Nanobody mutations against an SH3 domain-containing protein

The target is an SH3 domain-containing protein from Sordariales: MKLTSTLTLALPLLTFATPLTLNTRDAGTAKTCSINSQAVVNCRAGPSRDYSIVRIAQPQQQLSIQCMLDGEPIDGEKAWGYIPSWDCWLSIRWTDLGCKRALPTCS

The starting nanobody, numbered sequentially along its chain: QVQLQESGGGLVQPGGSLRLSCAASGFTFSIDIERWYRQAPGEEREFVAFIYIPGGWTNYADSVKGRFTISRDNGKNTLYLQMNSLKPEDTAVYFCVATRKKNGRSWGQGTQVTVSS

Structure prediction before any mutation:
Amino acid sequence: MKLTSTLTLALPLLTFATPLTLNTRDAGTAKTCSINSQAVVNCRAGPSRDYSIVRIAQPQQQLSIQCMLDGEPIDGEKAWGYIPSWDCWLSIRWTDLGCKRALPTCS
Amino acid sequence: QVQLQESGGGLVQPGGSLRLSCAASGFTFSIDIERWYRQAPGEEREFVAFIYIPGGWTNYADSVKGRFTISRDNGKNTLYLQMNSLKPEDTAVYFCVATRKKNGRSWGQGTQVTVSS
């Protein structure tokens, strides 16, 4: 991540100067994840199947997911990703393998 | 049935502040997620903020981060939105929204916020 206005040393040096306090600026940025499912995937009003469906994601659809939190386990996967453009939650079980590693916890 | 009533809207100059309240009554079911939405004339409703009550986690639309704060008073069953550094583009009807498992979302009637120079 870079903040380069007229070529200042701002943020990258500060990021490297701090001990392993994870810089939340990049952690707060939504990431593109792909739906890895052969069937449609429900995006729900909360992180469990007890919440109503808000939107439906298609196989291979790319979605901007902001963060994840633990909810109802789906096939052993507890994480649900929040999609800010849709204001709904979708199980990380149905995303590409790199998705979970790229996402911060919702806070 | 949950009934939601927003209040605290009004006319304010740019740079000013307002605090919106949403009182909830008639609870017979858990509410796990509380949200603020807004709608400007001729626009679709836009997400503003939520609080996820388990854990107290909050999230904000990019357009309001750093200016608005969502909070909840559990003793009064009341949701708040503190709005600082208001801009004309914040002009909208603001709705509180409570989300319940199995029963979907419950919406308030809205409160008007007008930011005009």

All structures and changes in binding described here are computed predictions, not measurements.

The starting nanobody is the first template. Its W57, in CDR2, lies against the target's L69 and S107, while N103 in CDR3 has no stable contact. Does W57F+N103S compromise binding? Yes, predicted binding weakens, and the template stays. The model cannot place this variant reliably, so its contacts are unknown. The smaller ring may cover less of the target.

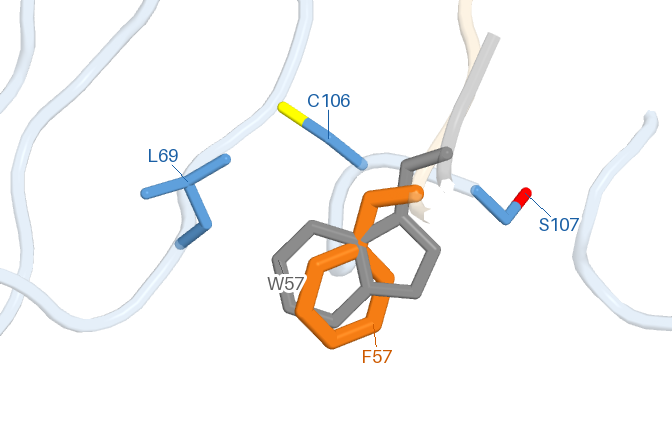
W57F near the target's L69, C106 and S107, with old side chains gray, new ones orange and target residues blue. These views use one predicted model apiece and draw its polar contacts as dashes; a bond that most other predictions lack is treated as absent in the text.

The binder's D32, in CDR1, touches and hydrogen-bonds to the target's Y51, and its Y52, in CDR2, rests on the target's P47 and L69. Does D32Y+Y52I make it stick better? No, predicted binding is far worse, with no dependable pose. Losing either the carboxylate or the flat ring could be responsible.

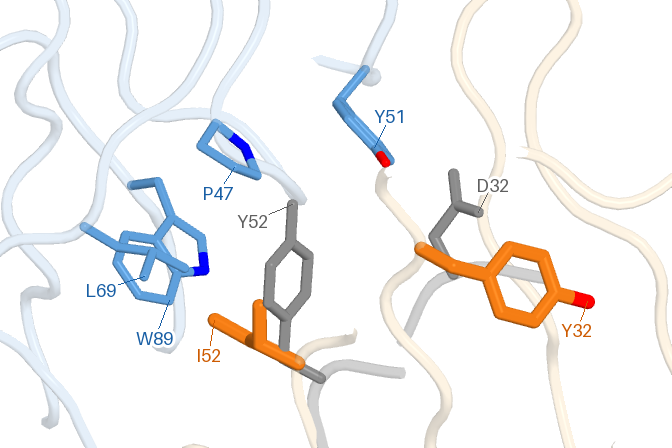
Y52I and D32Y with the target's P47, Y51, L69 and W89.

The binder's T58 only grazes the target's S107, as its G104 does the target's S52. Does T58Y+G104Q hurt binding? Yes, binding is expected to suffer. No clear pose emerges, and such faint original contacts do not explain the loss.

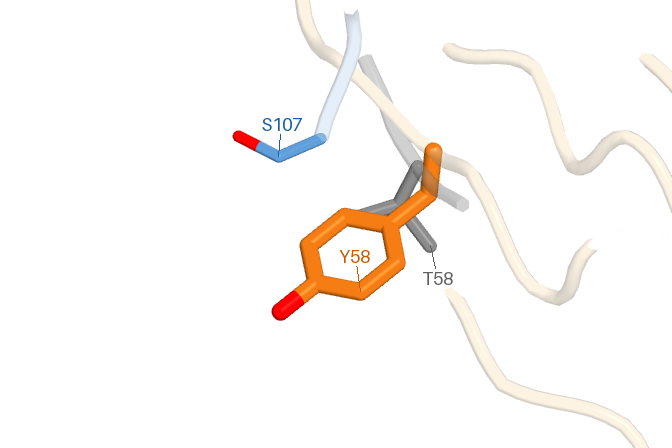
T58Y overlaid on the template's pose, beside the target's S107.

The binder's F50 sits against the target's Y82 and W89. Its R105 forms a salt bridge with the target's D87 and hydrogen-bonds to that residue's backbone. Does F50Y+R105Y compromise binding? Yes, modelled binding falls, and the placement is uncertain. A hydroxyl may suit that aromatic patch poorly, and tyrosine cannot replace arginine's charge.

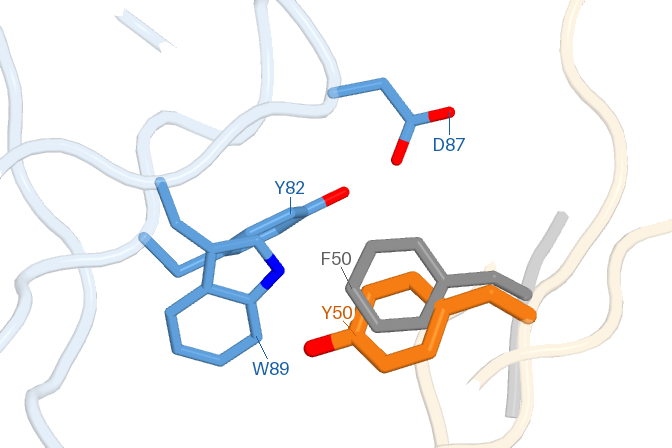
F50Y with the target's Y82, D87 and W89.

The binder's K101 lies along the target's D50 and Y51, and D32 hydrogen-bonds to that same tyrosine. Does D32A+K101S improve the grip? No, predicted binding drops sharply, leaving no reliable pose. Shortening both side chains plausibly strips support from the target's Y51.

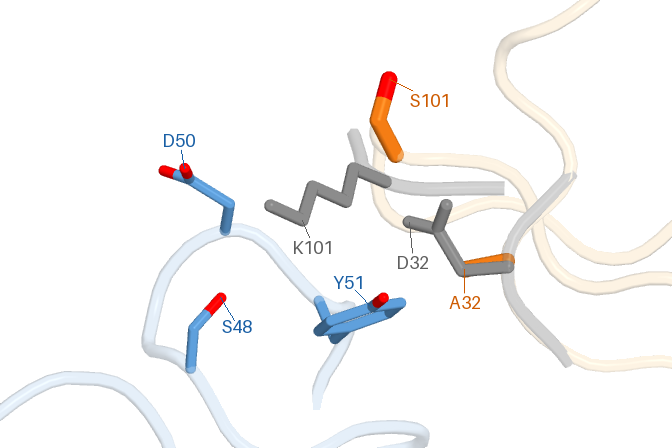
K101S and D32A overlaid on the template's pose, near the target's S48, D50 and Y51.

In CDR3, R100 brushes the target's Y51, and K102 makes a backbone-to-backbone hydrogen bond with the target's D50. Does R100I+K102Y hurt binding? Yes, computed binding weakens, and the pose is unresolved. A backbone bond needs no particular side chain, so altered loop shape or lost positive charge near the acidic D50 may be the cause.

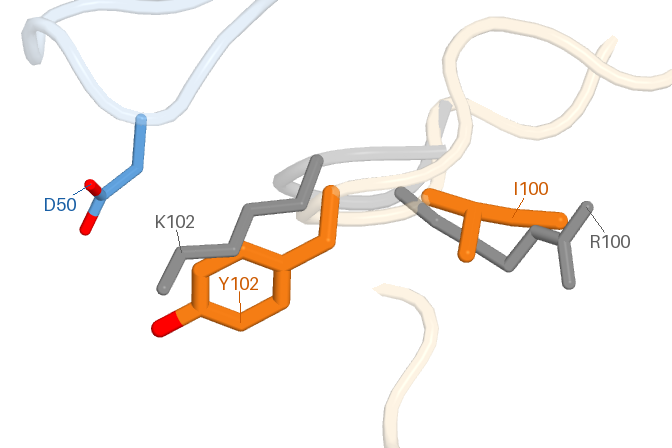
K102Y and R100I overlaid on the template's pose, with the target's D50.

Does D32E+F50Y, which alters the binder's contacts with the target's Y51 and its Y82/W89 patch, compromise binding? Yes, predicted binding is much weaker, again without a trustworthy pose. All three replacements of D32 have accompanied large losses, even glutamate, which keeps the charge. Aspartate's exact reach may matter, although it was never changed alone.

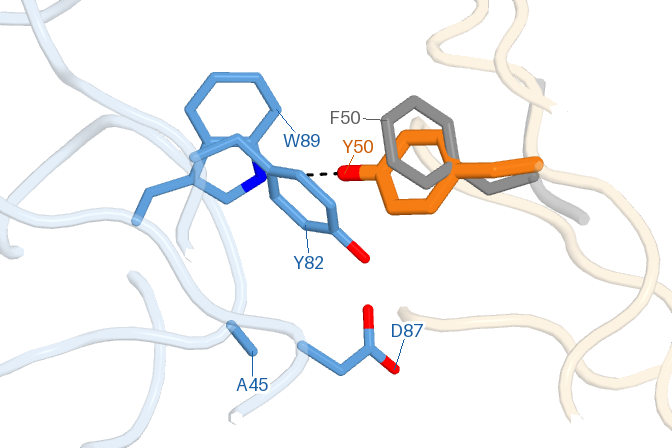
F50Y with the target's A45, Y82, D87 and W89.

The binder's N59 hydrogen-bonds to the target's Q66, close to where W57 meets the target's L69 and S107. Does W57I+N59T make it stick better? No, modelled binding is worse, and the variant cannot be placed with confidence. Isoleucine lacks a broad ring, and threonine may be too short to reach Q66.

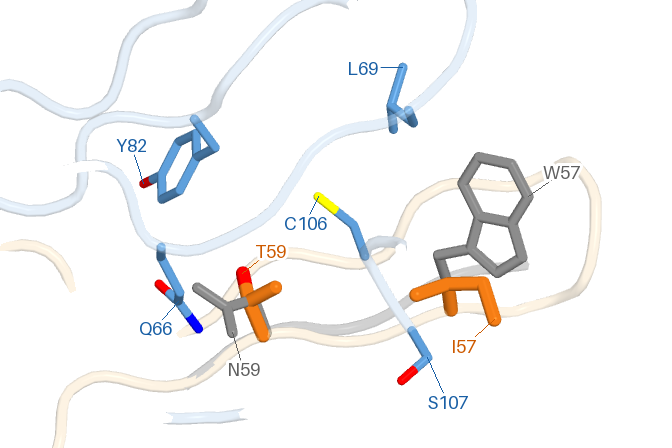
W57I and N59T overlaid on the template's pose, with the target's Q66, L69, Y82, C106 and S107.

The binder's Y52 covers the target's P47 and L69, while G104 skims the target's S52. Does Y52F+G104P hurt binding? No, predicted binding improves greatly, and this becomes the template. F52 keeps both contacts and adds the target's W89, while P104 still only skims S52. The binder's T99 and R105 now lean on the target's A45, and R105 loses its salt bridge to D87. Dropping the hydroxyl may let the ring settle into a hydrophobic patch, and proline may stiffen CDR3, but their shares cannot be separated.

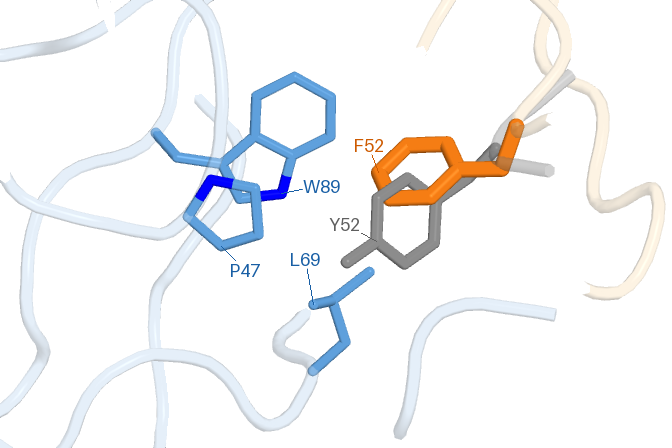
Y52F with the target's P47, L69 and W89.

The binder's R35 hydrogen-bonds to the backbone of the target's A45 and forms a salt bridge with its D87. R105 also rests on A45. Does R35N+R105I compromise binding? Yes, predicted binding falls steeply, with no credible pose. Short, neutral asparagine probably cannot span both sites as R35 does, though the other mutation may contribute.

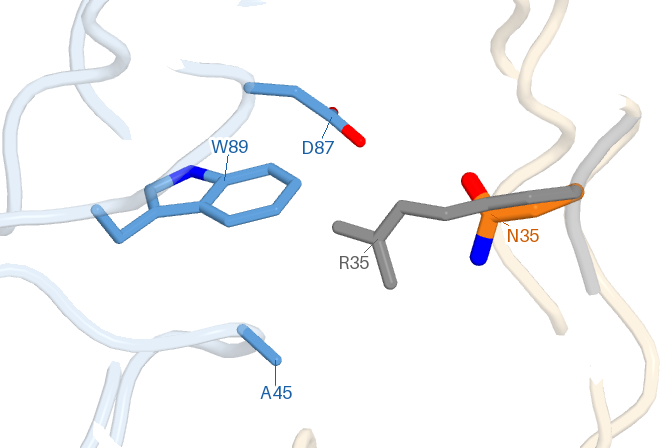
R35N overlaid on the template's pose, with the target's A45, D87 and W89.

In this template, F52 meets the target's P47, L69 and W89. The binder's W57 spreads over the target's C67, L69, W89, C106 and S107, and hydrogen-bonds to the S107 backbone. Does F52I+W57Y strengthen binding? No, computed binding is far worse. I52 only grazes L69 and W89, and Y57 retains just L69. Much of CDR2's hydrophobic packing is gone, which likely explains the loss.

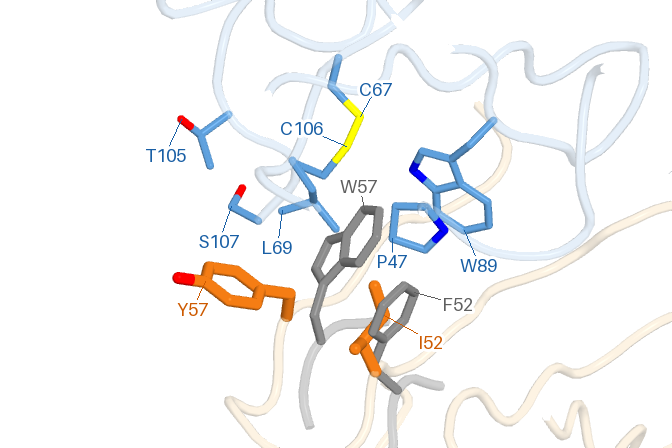
W57Y and F52I with the target's P47, C67, L69, W89, T105, C106 and S107.

Does W57F+R100Q, which changes that broadly packed tryptophan and an arginine brushing the target's Y51, hurt binding? Yes, binding is predicted to suffer badly. Q100 still brushes Y51, but F57 holds only the target's L69, and F52 loses the target's W89. The binder's R105 leaves the target's A45 and regains its salt bridge to D87. That bridge apparently cannot make up for the lost packing.

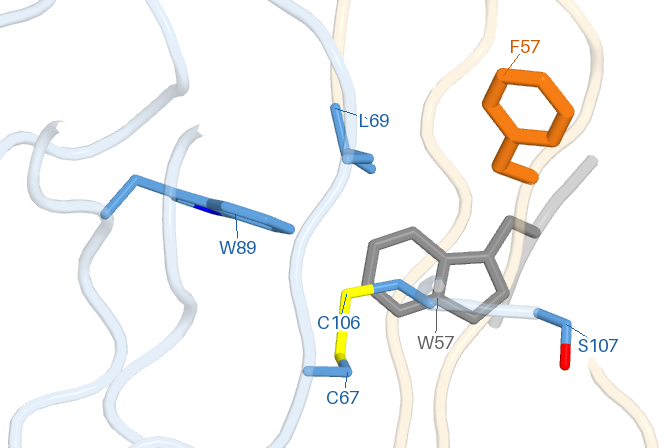
W57F with the target's C67, L69, W89, C106 and S107.

The binder's I33 lightly touches the target's A45, G46 and W89, and P104 skims the target's S52. Does I33Y+P104S compromise binding? Yes, modelled binding is much poorer, and no pose is convincing. Tyrosine may crowd a tight space, or serine may loosen CDR3.

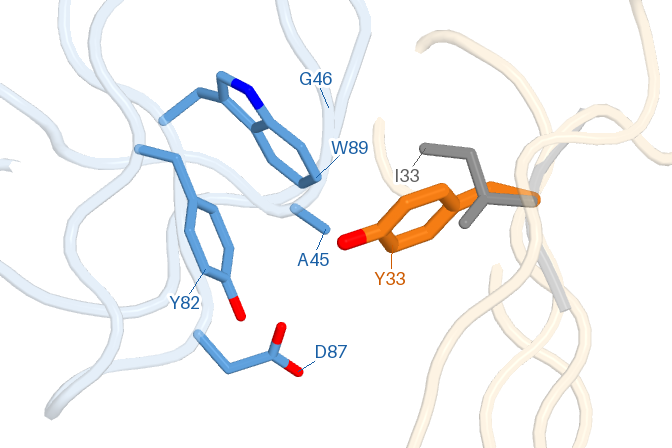
I33Y overlaid on the template's pose, with the target's A45, G46, Y82, D87 and W89.

The binder's W57 still spans the target's L69, W89 and chain end, and R105 rests on the target's A45. Does W57F+R105P make it stick better? No, predicted binding stays roughly where it was, so the template is kept. F57 now lies against the target's W89, C106 and S107, while P105 merely brushes its S52. Phenylalanine seems adequate when seated this way, and R105 appears dispensable here.

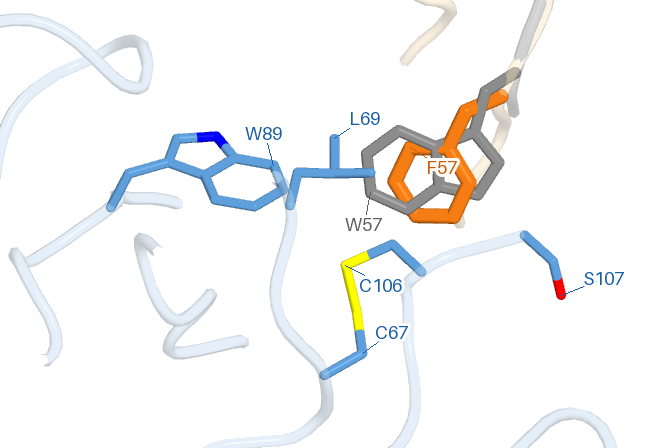
W57F beside the target's C67, L69, W89, C106 and S107.

The binder's E34, in CDR1, has no stable target contact, unlike the extensively packed W57. Does E34M+W57F hurt binding? No, it is predicted to help, and this becomes the template. F57 again meets the target's W89, C106 and S107, while M34 makes no lasting contact. The contacts do not explain the gain. Position 34 usually faces a nanobody's core, where methionine could fit better than a charged glutamate.

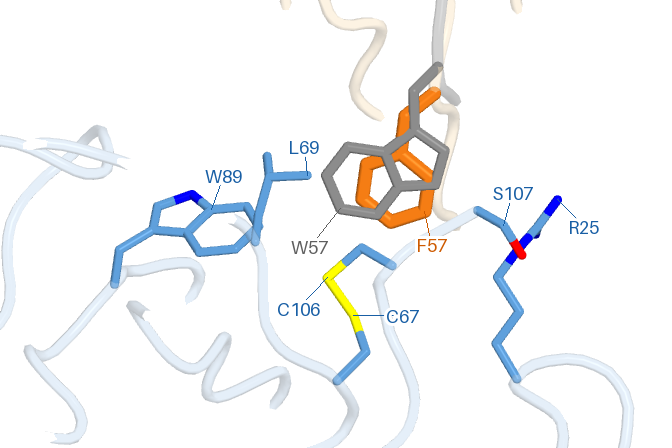
W57F with the target's R25, C67, L69, W89, C106 and S107.

Neither F29 in CDR1 nor P54 in CDR2 keeps any contact with the target. Does F29S+P54D compromise binding? No, predicted binding strengthens, and both mutations join the template. The new residues make no stable contact either, so the effect is presumably indirect, perhaps through loop shape.

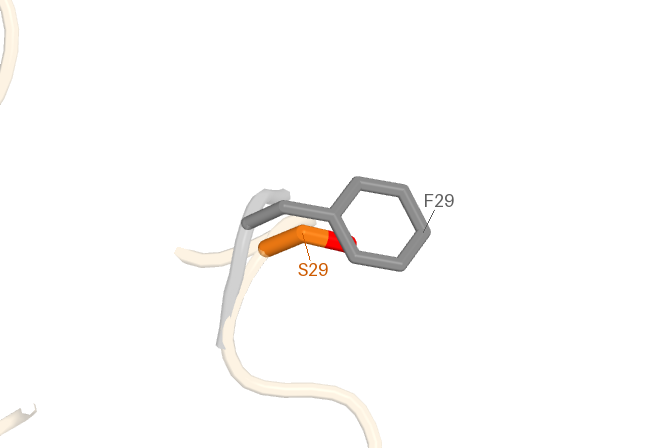
F29S, with no target residue close enough to be drawn.

The binder's R100 and N103 just touch the target's Y51 and S52, respectively. Does R100Q+N103S improve the grip? No, computed binding is about the same, and the template stands. Q100 remains marginal, while the backbone of S103 gains a hydrogen bond to S52. Each mutation appeared earlier in a weaker variant with W57F, so their effects seem to depend on context.

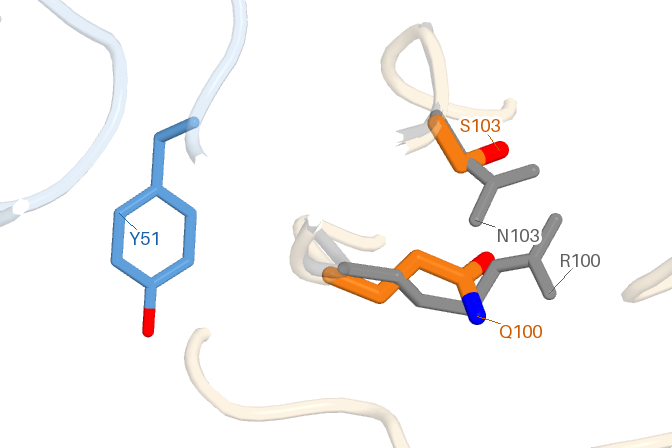
N103S and R100Q with the target's Y51.

The binder's P104 skims the target's S52, and R105 leans on the target's A45. Does P104Y+R105Y hurt binding? Yes, predicted binding suffers greatly. The tyrosines keep those contacts, but the binder's T99 loses its packing on the target's A45, and K102 its packing on D50. Both replacements of P104 have accompanied large losses, suggesting that proline helps shape CDR3, although neither was tried alone.

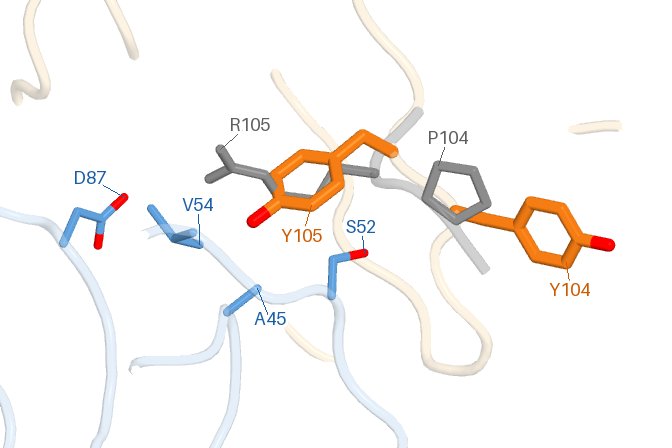
R105Y and P104Y with the target's A45, S52, V54 and D87.

The best design carries F29S+E34M+Y52F+P54D+W57F+G104P. It has a confidently modelled interface and is predicted to bind far better than the start.

Its sequence is: QVQLQESGGGLVQPGGSLRLSCAASGFTSSIDIMRWYRQAPGEEREFVAFIFIDGGFTNYADSVKGRFTISRDNGKNTLYLQMNSLKPEDTAVYFCVATRKKNPRSWGQGTQVTVSS

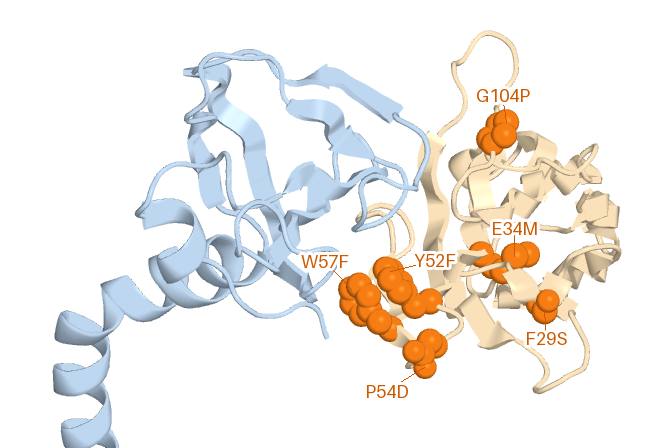
The final complex, with the target pale blue, the binder pale orange and side chains that differ from the start as orange spheres.

Because mutations came in pairs, preferences at single positions remain inferences. The predictions favor aromatic packing from CDR2: F50 on the target's Y82, F52 on its P47, L69 and W89, and F57 on its W89, C106 and S107, with tryptophan also workable at 57. Polar anchors surround this patch. The binder's D32 pairs with the target's Y51, N59 with Q66, and R35 with D87 and the A45 backbone, while the framework's Y37 and F47 also engage D87. In CDR3, they favor keeping proline at 104, with T99, K101 and K102 lying along the target's A45, D50 and Y51. Away from the interface, they favor M34 and the S29/D54 pair.

The predictions argue against replacing D32, R35 or P104, against isoleucine at binder positions 52 or 57, and against tyrosine at 33, 50, 57 or 105. They also favor preserving the packing on the target's W89 and A45 over restoring R105's salt bridge.